# Mutations at the interface between a minibinder and a PfkB family kinase

The target is a PfkB family carbohydrate kinase from Escherichia coli, and the sequence used may represent a single domain. The site consists of a β-strand near its N-terminus, a neighboring helix and the C-terminal end of the chain.

Target sequence: MREKDYIVIICSANIDVAGYSHHPLNYADSNPGKIKFTPGGVGRNIAHNLALLGKNAWLLSAVGGDFYGQSLLAQTNQSGVYVDKCLIVPGENTSSYLSLLDNTGEMLVAINDMSISDCISAEFLAQHQEFI

Starting minibinder, 88 residues: DSRRIVIIAKALPDFSTVVFTIRDLESGRTATPYAVKDKDGKPVVVYVKFDNKDPRPIKTETESSDDEKEIAELFQEALLEFLEYIQR

Computed backbone of the complex, before any changes:
């Protein structure tokens, strides 16, 4: 690829929130443990890796106006991915995948909220038509 | 002037399937990675179809406990092979 060439990744991006209990789970109770926040999304991860390989990678995704959206974009940009064309949606939550793991590391349950991905619409893409 | 490669990456609601479409807008060439599953729903082979050519397997030795992560890595490998293909 030439120096001016670029890759546009149109995808959802999310924050993975994993809670690891130190002990066997007590349902309907607070369980001491560790909580890990990790940027996620297959398309975001590919953009991240392409930027590390020196490719011009542009992420076209949607995030909320929340702290997690700002953090997800900042961390992705730190790898060299261009994120300035992402849609920021003030009234929506950034996509998230919440998982609870027991003391053996086995996932008990997960809840996902990927509804903001519907904001990656034909209208949004049309606004970037000349770029895409 | 600039070559543009557009990737659409979408996970279906059941999280068992990831849809990737890859297009080079300069040449019009495309890549479509997909997984073939056995009777138990376990992924066996990932293929990639370049343009209208016959599908080719993306070979890997992946019998891990995290099949979804392995599929994502195989789709990334298909993309890297496509980037080499369009330079020919």
């Amino acid at each position: 690829m030439r120096e001016k060439d670029y890759i546009v990744i149109i995808c959802s991006a999310n924050i993975d929130v994993a809670g690891y209990s130190h002990h066997p789970l007590n349902y309907a109770d607070s369980n001491p443990g560790k909580i890990k926040f990790t940027p996620g999304g297959v398309g975001r991860n590919i953009a991240h890796n392409l930027a590390l390989l020196g490719k011009n990678a542009w992420l076209l995704s949607a995030v909320g106006g929340d702290f997690y959206g700002q953090s997800l974009l900042a961390q992705t940009n730190q790898s060299g991915v261009y994120v300035d064309k992402c849609l920021i949606v003030p009234g929506e939550n950034t996509s998230s995948y919440l998982s609870l793991l027991d003391n053996t590391g086995e996932m008990l349950v997960a809840i996902n909220d990927m509804s903001i991905s519907d904001c990656i619409s034909a209208e949004f893409l049309a606004q970037h038509q000349e770029f895409i | 002037d600039s070559r543009r490669i557009v990737i659409i990456a979408k996970a279906l609601p059941d999280f068992s399937t990831v849809v990737f479409t890859i297009r080079d807008l300069e040449s019009g060439r495309t890549a479509t990675p997909y997984a073939v599953k056995d009777k138990d729903g376990k992924p066996v082979v990932v293929y990639v179809k370049f343009d209208n050519k016959d599908p080719r397997p993306i070979k890997t030795e992946t019998e891990s406990s995290d099949d979804e992560k392995e599929i994502a890595e195989l789709f990334q490998e298909a993309l890297l092979e496509f980037l080499e293909y369009i330079q020919r």

The binder's first strand pairs with target Y6, V8 and I10 through backbone hydrogen bonds, while its helix lies along target V42, N49 and L50. All structures and binding outcomes here are computer predictions, not measurements. Each candidate is built from and compared with the reference, the best design up to that point. Residues belong to the binder unless marked as the target's.

## The paired strand and the adjacent helix

Candidate 1 carries D1->S + R3->Y. The backbone of D1 hydrogen-bonds to target R2, and R3 rests against target D5, close to the positive charge of target R2. The candidate outperforms the starting design in silico and becomes the reference. Y3 lies against target D5, Y6 and I7, while S1 only grazes target D5. Trading charge repulsion for aromatic packing probably helps, although the two mutations are not tested separately.

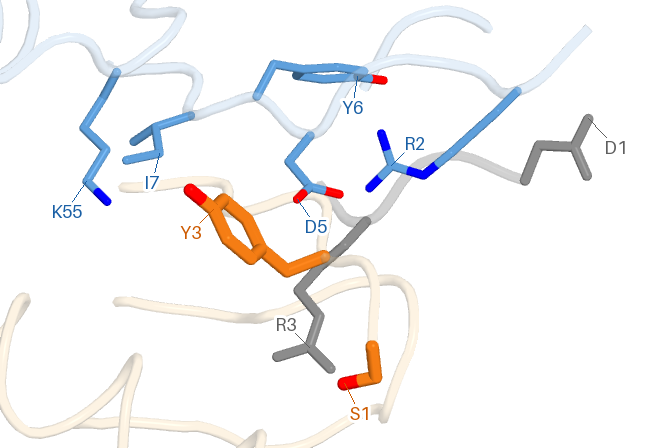
R3->Y + D1->S near target R2, D5, Y6 and I7, with old side chains in gray, new ones in orange and target residues in blue. Throughout, dashed lines are the polar contacts of just the one model drawn; some don't hold up in repeat predictions, and the text doesn't count them.

Candidate 2 carries I5->E + A72->E. I5 pairs with target Y6 and V8 and contacts target I7, while A72 sits at the fringe of target V42, N45 and I46. The predicted effect is strongly negative, and the binder can no longer be placed reliably. A carboxylate at the nonpolar position 5 is a plausible cause, since charged groups are costly to remove from water.

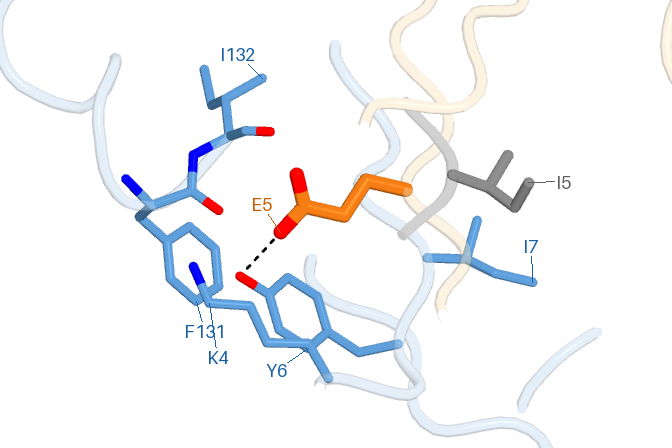
I5->E beside target K4, Y6 and I7.

Candidate 3 combines I8->N + A9->V + A11->E. I8 contacts target I10, A9 pairs with that residue's backbone, and A11 has no consistent partner. The predicted effect is positive, making this the new reference. V9 keeps the pairing and adds contact with target V42 and G43, E11 hydrogen-bonds to the backbone of target V42, and N8 largely withdraws from target I10. Valine may fill space at the start of the target helix, where free backbone NH groups would suit glutamate, but the individual contributions are unresolved.

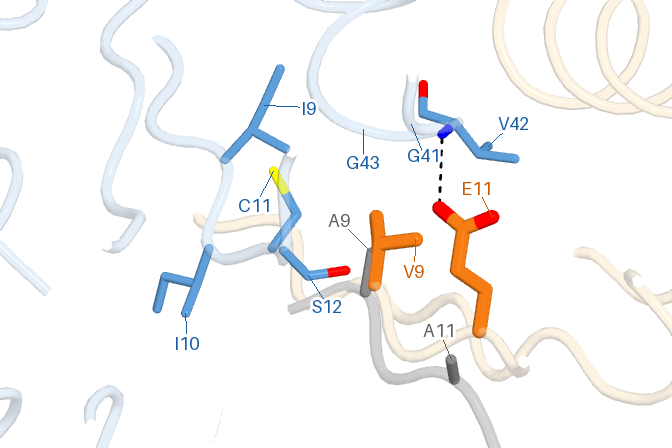
A9->V + A11->E near target I10, G41, V42 and G43.

Candidate 4 introduces I7->K + L80->S. Binder I7 nests against target I7 and I9 within the paired strands, and L80 meets target L53. The candidate underperforms severely in silico, with no dependable binding arrangement. Both mutations put polar groups in place of hydrophobic contacts, so either could be responsible.

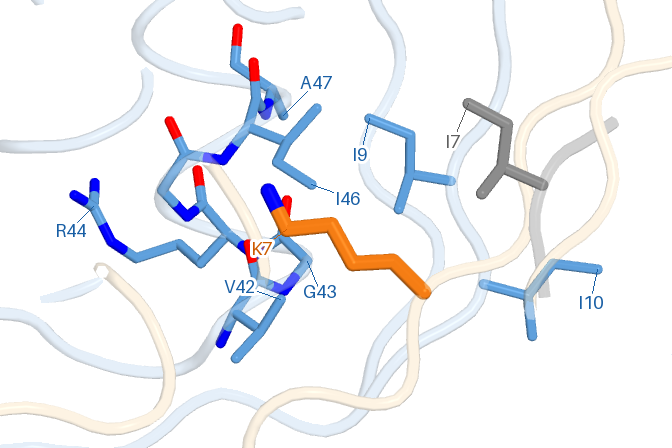
I7->K, overlaid on the reference pose, near target I9, G43, I46 and A47.

## The chain ends and flanking loops

Candidate 5 carries R4->M + R23->H + L25->K. R4 lies against target Y6, L25 contacts target I132, and R23 just reaches that same residue. The predicted effect is large and negative. M4 adds contacts with target F131 and I132, K25 hydrogen-bonds to the backbone of target I132, and H23 has no regular partner. Meanwhile Y3 loses its contacts with target Y6 and I7 and its hydrogen bond to target D5, which may outweigh the gains.

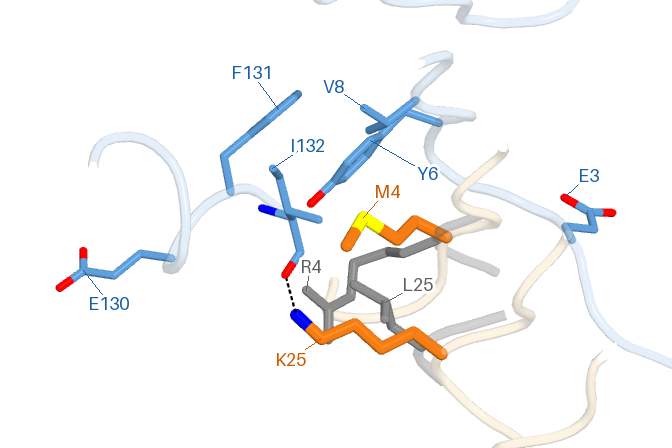
R4->M + L25->K near target Y6, F131 and I132.

Candidate 6 carries Y3->F + F15->R + Q76->T. Y3 covers target D5, Y6 and I7, F15 has no stable contact in the reference, and Q76 hydrogen-bonds to target N49. The predicted effect is neutral, so the reference stays. F3 preserves the ring's contacts, suggesting that the hydroxyl is dispensable. R15 reaches target Y97, and T76 touches target N49 and L50 without the hydrogen bond.

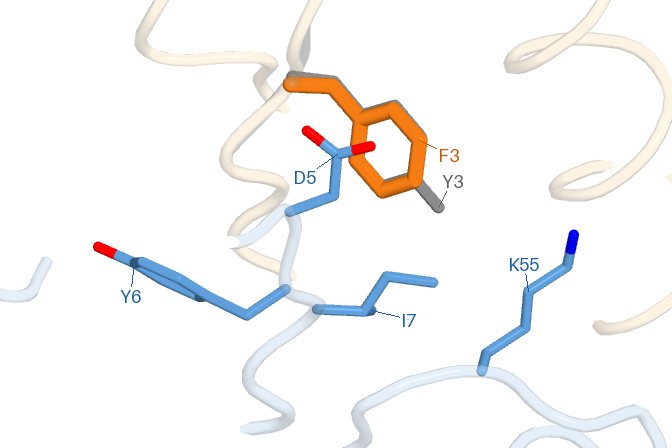
Y3->F beside target D5, Y6 and I7.

In candidate 7, P13->L + E68->R alters two peripheral residues: P13 brushes target N112, and E68 brushes target G41 and V42. It performs on a par with the reference in silico. L13 and R68 remain in only marginal contact with the target, which may be why even a charge reversal is tolerated.

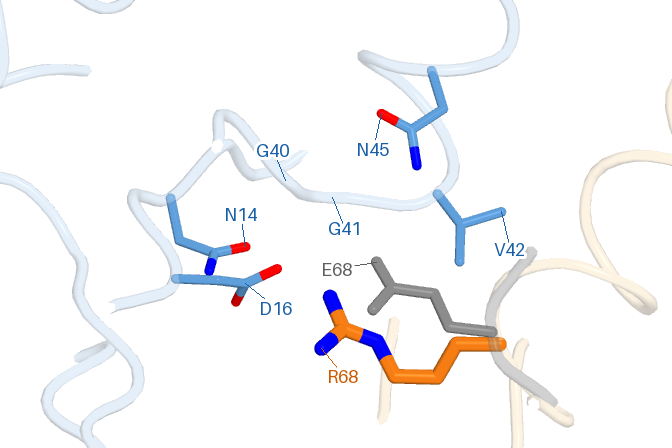
E68->R near target G41, V42 and N45.

Candidate 8 combines Y3->R + K10->R + Q76->S. It replaces the ring against target D5, Y6 and I7, a lysine with no lasting contact, and the glutamine bonded to target N49. It underperforms by a wide margin in silico. R3 again sits near target R2 and lacks the ring's packing against target Y6 and I7. R10 stays free, and S76 only skims target I46 and N49. Renewed repulsion would agree with candidate 1, though lost contact at position 76 may also matter.

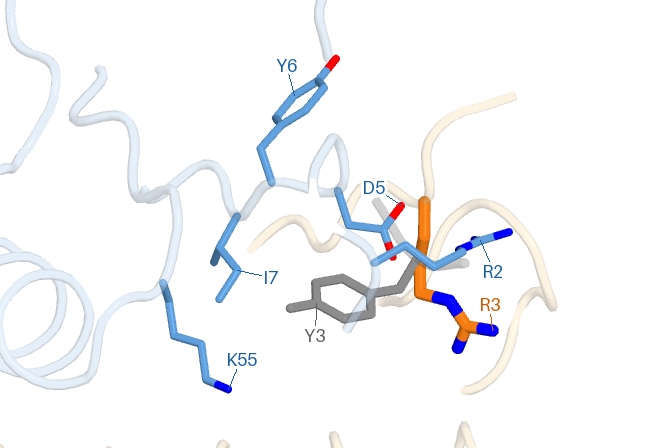
Y3->R near target R2, D5, Y6 and I7.

## Side chains facing the target's strand and helix

Candidate 9 carries V9->H + P13->E + F20->M. V9 fits against target V42 and G43, P13 grazes target N112, and F20 contacts target I46. The predicted effect is negative. H9 retains the strand pairing but loses target G43, and nearby E11 no longer rests against target V42. M20 still meets target I46, while E13 has no partner. Histidine may be too large or too polar for the space at the start of the helix.

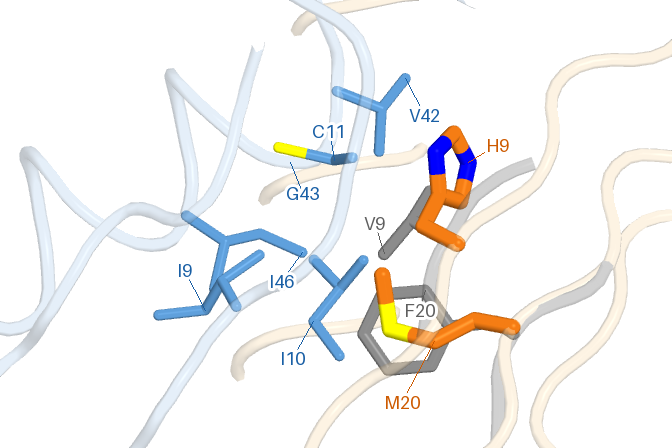
V9->H + F20->M near target I10, V42, G43 and I46.

Candidate 10 introduces S1->A + L25->F + L80->N. S1 has no regular contact, whereas L25 and L80 touch target I132 and L53, respectively. In silico, it greatly underperforms the reference. A1 brushes target D5 and F25 keeps target I132, but N80 loses target L53, and the hydrogen bond from Q76 to target N49 disappears. As in candidate 4, a polar residue at position 80 may loosen the helix contact.

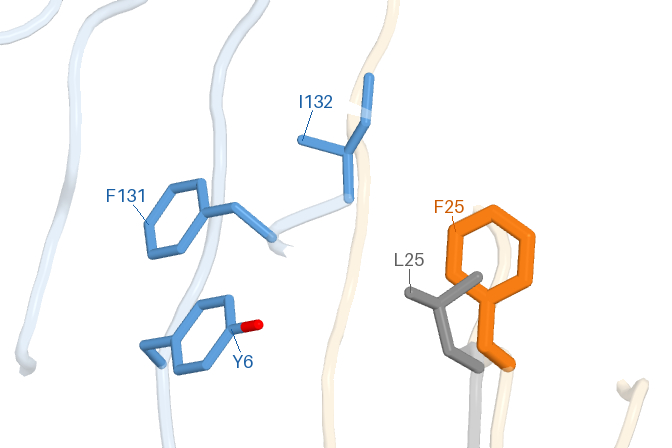
L25->F beside target Y6, F131 and I132.

Candidate 11, I5->F + E11->N, changes the isoleucine against target I7 and the glutamate bonded to the backbone of target V42. The predicted effect is strongly negative, and the modelled complex is too uncertain to assign contacts. A ring may crowd position 5, or the shorter, neutral asparagine may fail to engage the start of the helix.

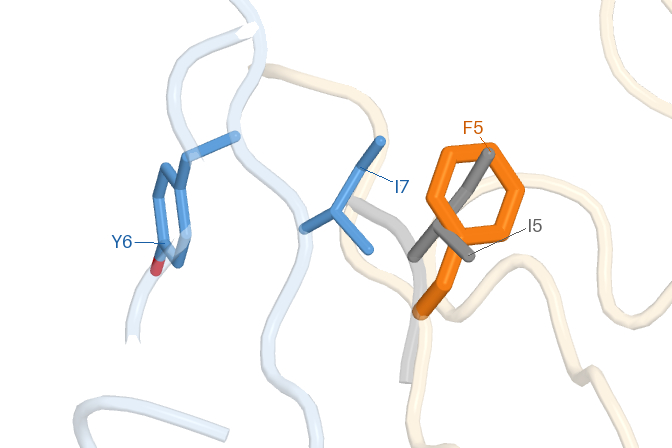
I5->F beside target Y6 and I7.

Candidate 12 carries Y3->I + R4->Q + F75->T. Y3 contacts target D5, Y6 and I7, R4 contacts target Y6, and F75 lightly touches target I46. This candidate underperforms heavily in silico and has no reliable placement. Losing the ring at position 3 is one possible cause, and shrinking F75 could also disturb the binder's own core.

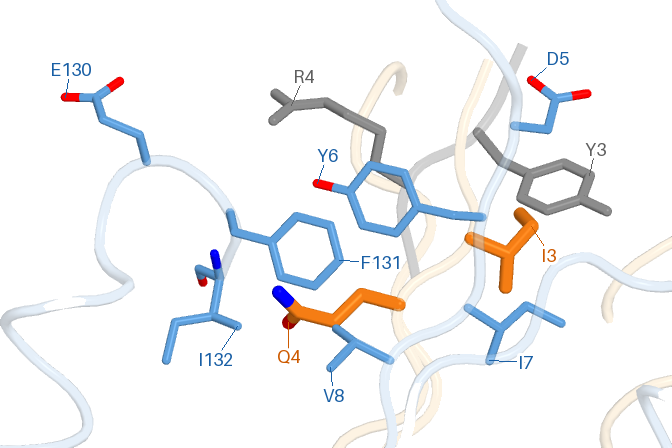
Y3->I + R4->Q, overlaid on the reference pose, near target D5, Y6, I7 and I132.

Candidate 13 combines R4->K + F15->L + L79->I. R4 meets target Y6, F15 has no persistent contact, and L79 meets target L50. Predicted binding is essentially unchanged, and the reference is retained. K4 keeps target Y6, L15 reaches target Y97, and I79 gives up target L50 for a glancing contact with target I46. Preserving charge or hydrophobicity at each position probably limits the effect.

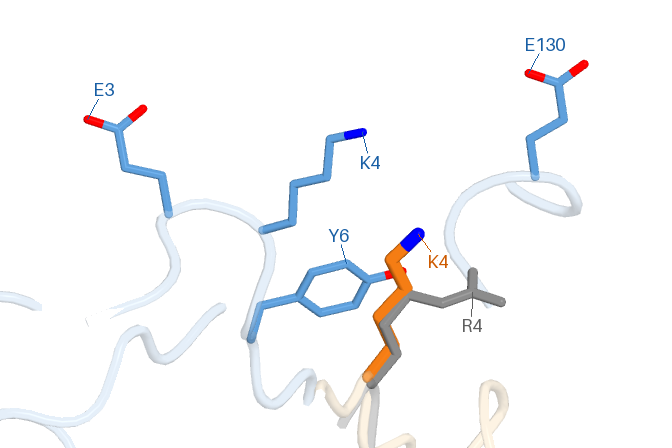
R4->K near target E3, Y6 and E130.

## The outer strand and the surroundings of target V42 and I10

Candidate 14 carries R29->K + Y34->R + R88->Q, all at positions without sustained target contact. The predicted effect is neutral, and the mutations are not kept. The new side chains also stay off the target, which probably explains the result.

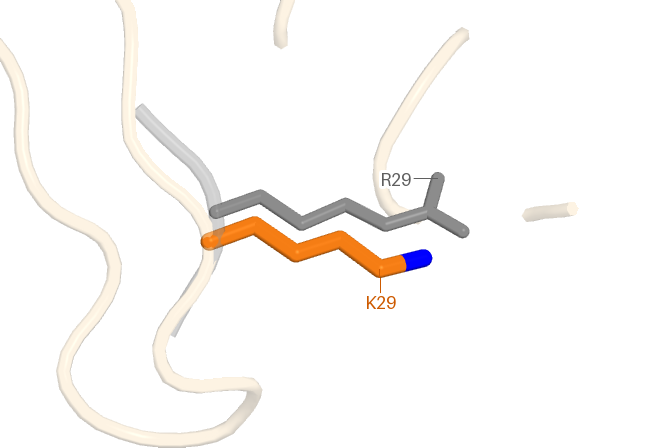
R29->K, with no target residue close enough to be drawn.

Candidate 15 introduces V6->M + V9->W + E11->N. V6 touches target V8 and I132, V9 touches target V42 and G43, and E11 bonds to the backbone of target V42. A large negative effect is predicted, with no well-defined complex. Tryptophan may overfill position 9, in line with the histidine result. However, E11->N also occurs in candidate 11, and a role for M6 cannot be excluded.

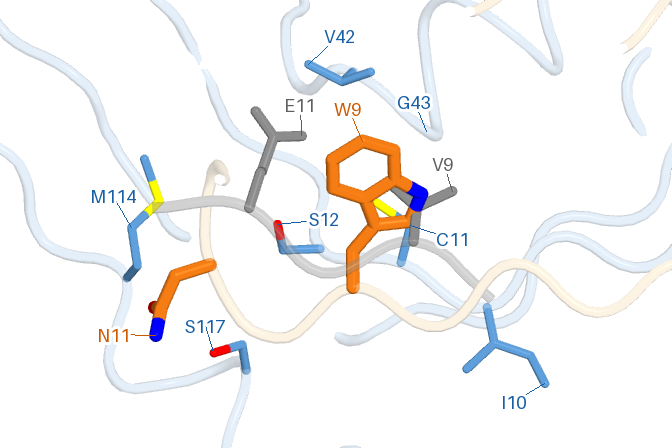
V9->W + E11->N near target I10, S12, V42 and G43.

Candidate 16 carries S1->N + A72->D. S1 is unengaged, and A72 only skirts target V42 and I46. It roughly matches the reference in silico and does not replace it. N1 grazes target R2, while D72 contacts target V42 and hydrogen-bonds to target N45. Position 72 thus appears able to accept an acid, which points to I5->E as the likelier problem in candidate 2.

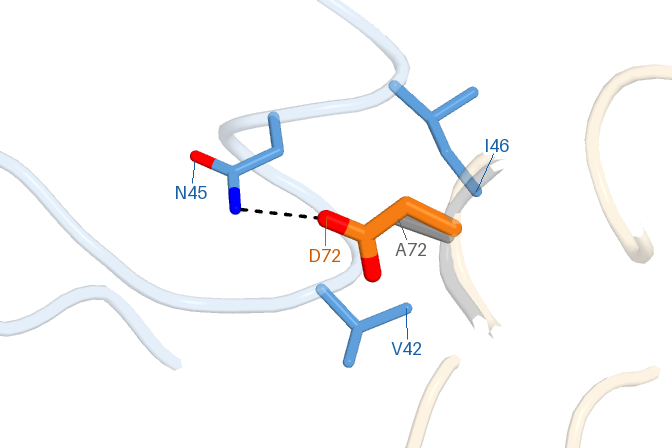
A72->D beside target V42, N45 and I46.

Candidate 17 carries N8->V + I22->A. N8 makes slight contact with target I10, and I22 has no consistent target partner. The candidate underperforms in silico. V8 sits more fully against target I10 and A22 remains off the target, so the interface contacts do not explain the loss. Truncating I22 may weaken the binder's fold.

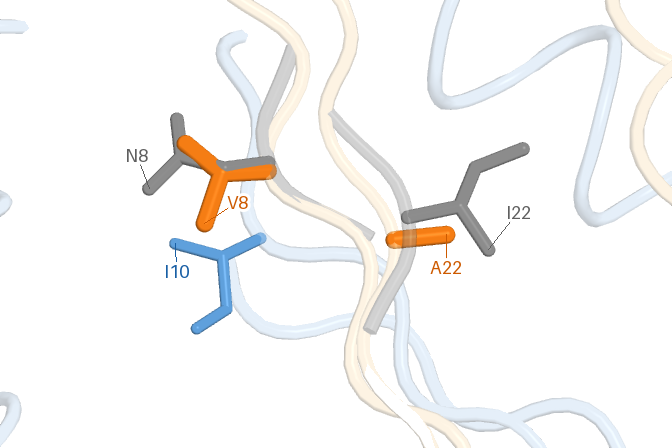
N8->V + I22->A, shown with target I10.

## The interface as a whole

The best design is candidate 3, which carries D1->S + R3->Y + I8->N + A9->V + A11->E relative to the start. It far outperforms the starting design in silico, and its interface is predicted with confidence.

Final sequence: SSYRIVINVKELPDFSTVVFTIRDLESGRTATPYAVKDKDGKPVVVYVKFDNKDPRPIKTETESSDDEKEIAELFQEALLEFLEYIQR

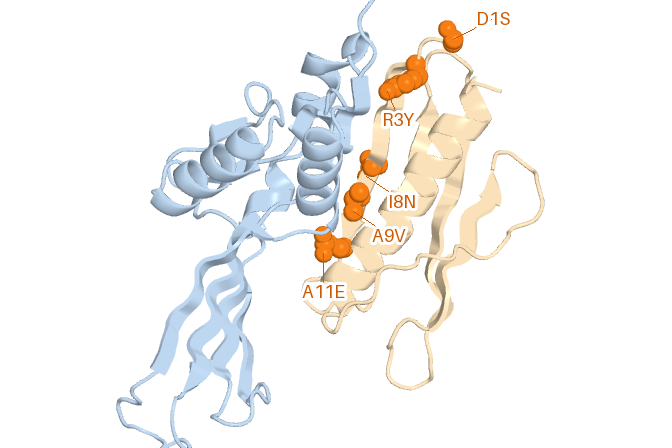
The final complex, with the target in pale blue, the binder in pale orange and side chains that differ from the start as orange spheres.

The predictions favor a binder strand that pairs with target Y6, V8 and I10 and presents branched hydrophobic side chains, as I5, V6 and I7 do. At one end, they favor an aromatic residue at position 3 and arginine or lysine at position 4. At the other, they favor a compact valine at position 9 and glutamate at position 11, facing the start of the target helix. F20, L25, L79 and L80 add hydrophobic contacts with target I46, I132, L50 and L53, respectively, while glutamine or threonine at position 76 meets target N49.

Because the mutations come in groups, these preferences are inferences. The predictions argue against arginine at position 3 near target R2, charges at positions 5 and 7, bulky rings at positions 5 and 9, and polar residues at position 80. They also favor keeping I22 and F75, which may support the binder's fold despite having little or no contact with the target.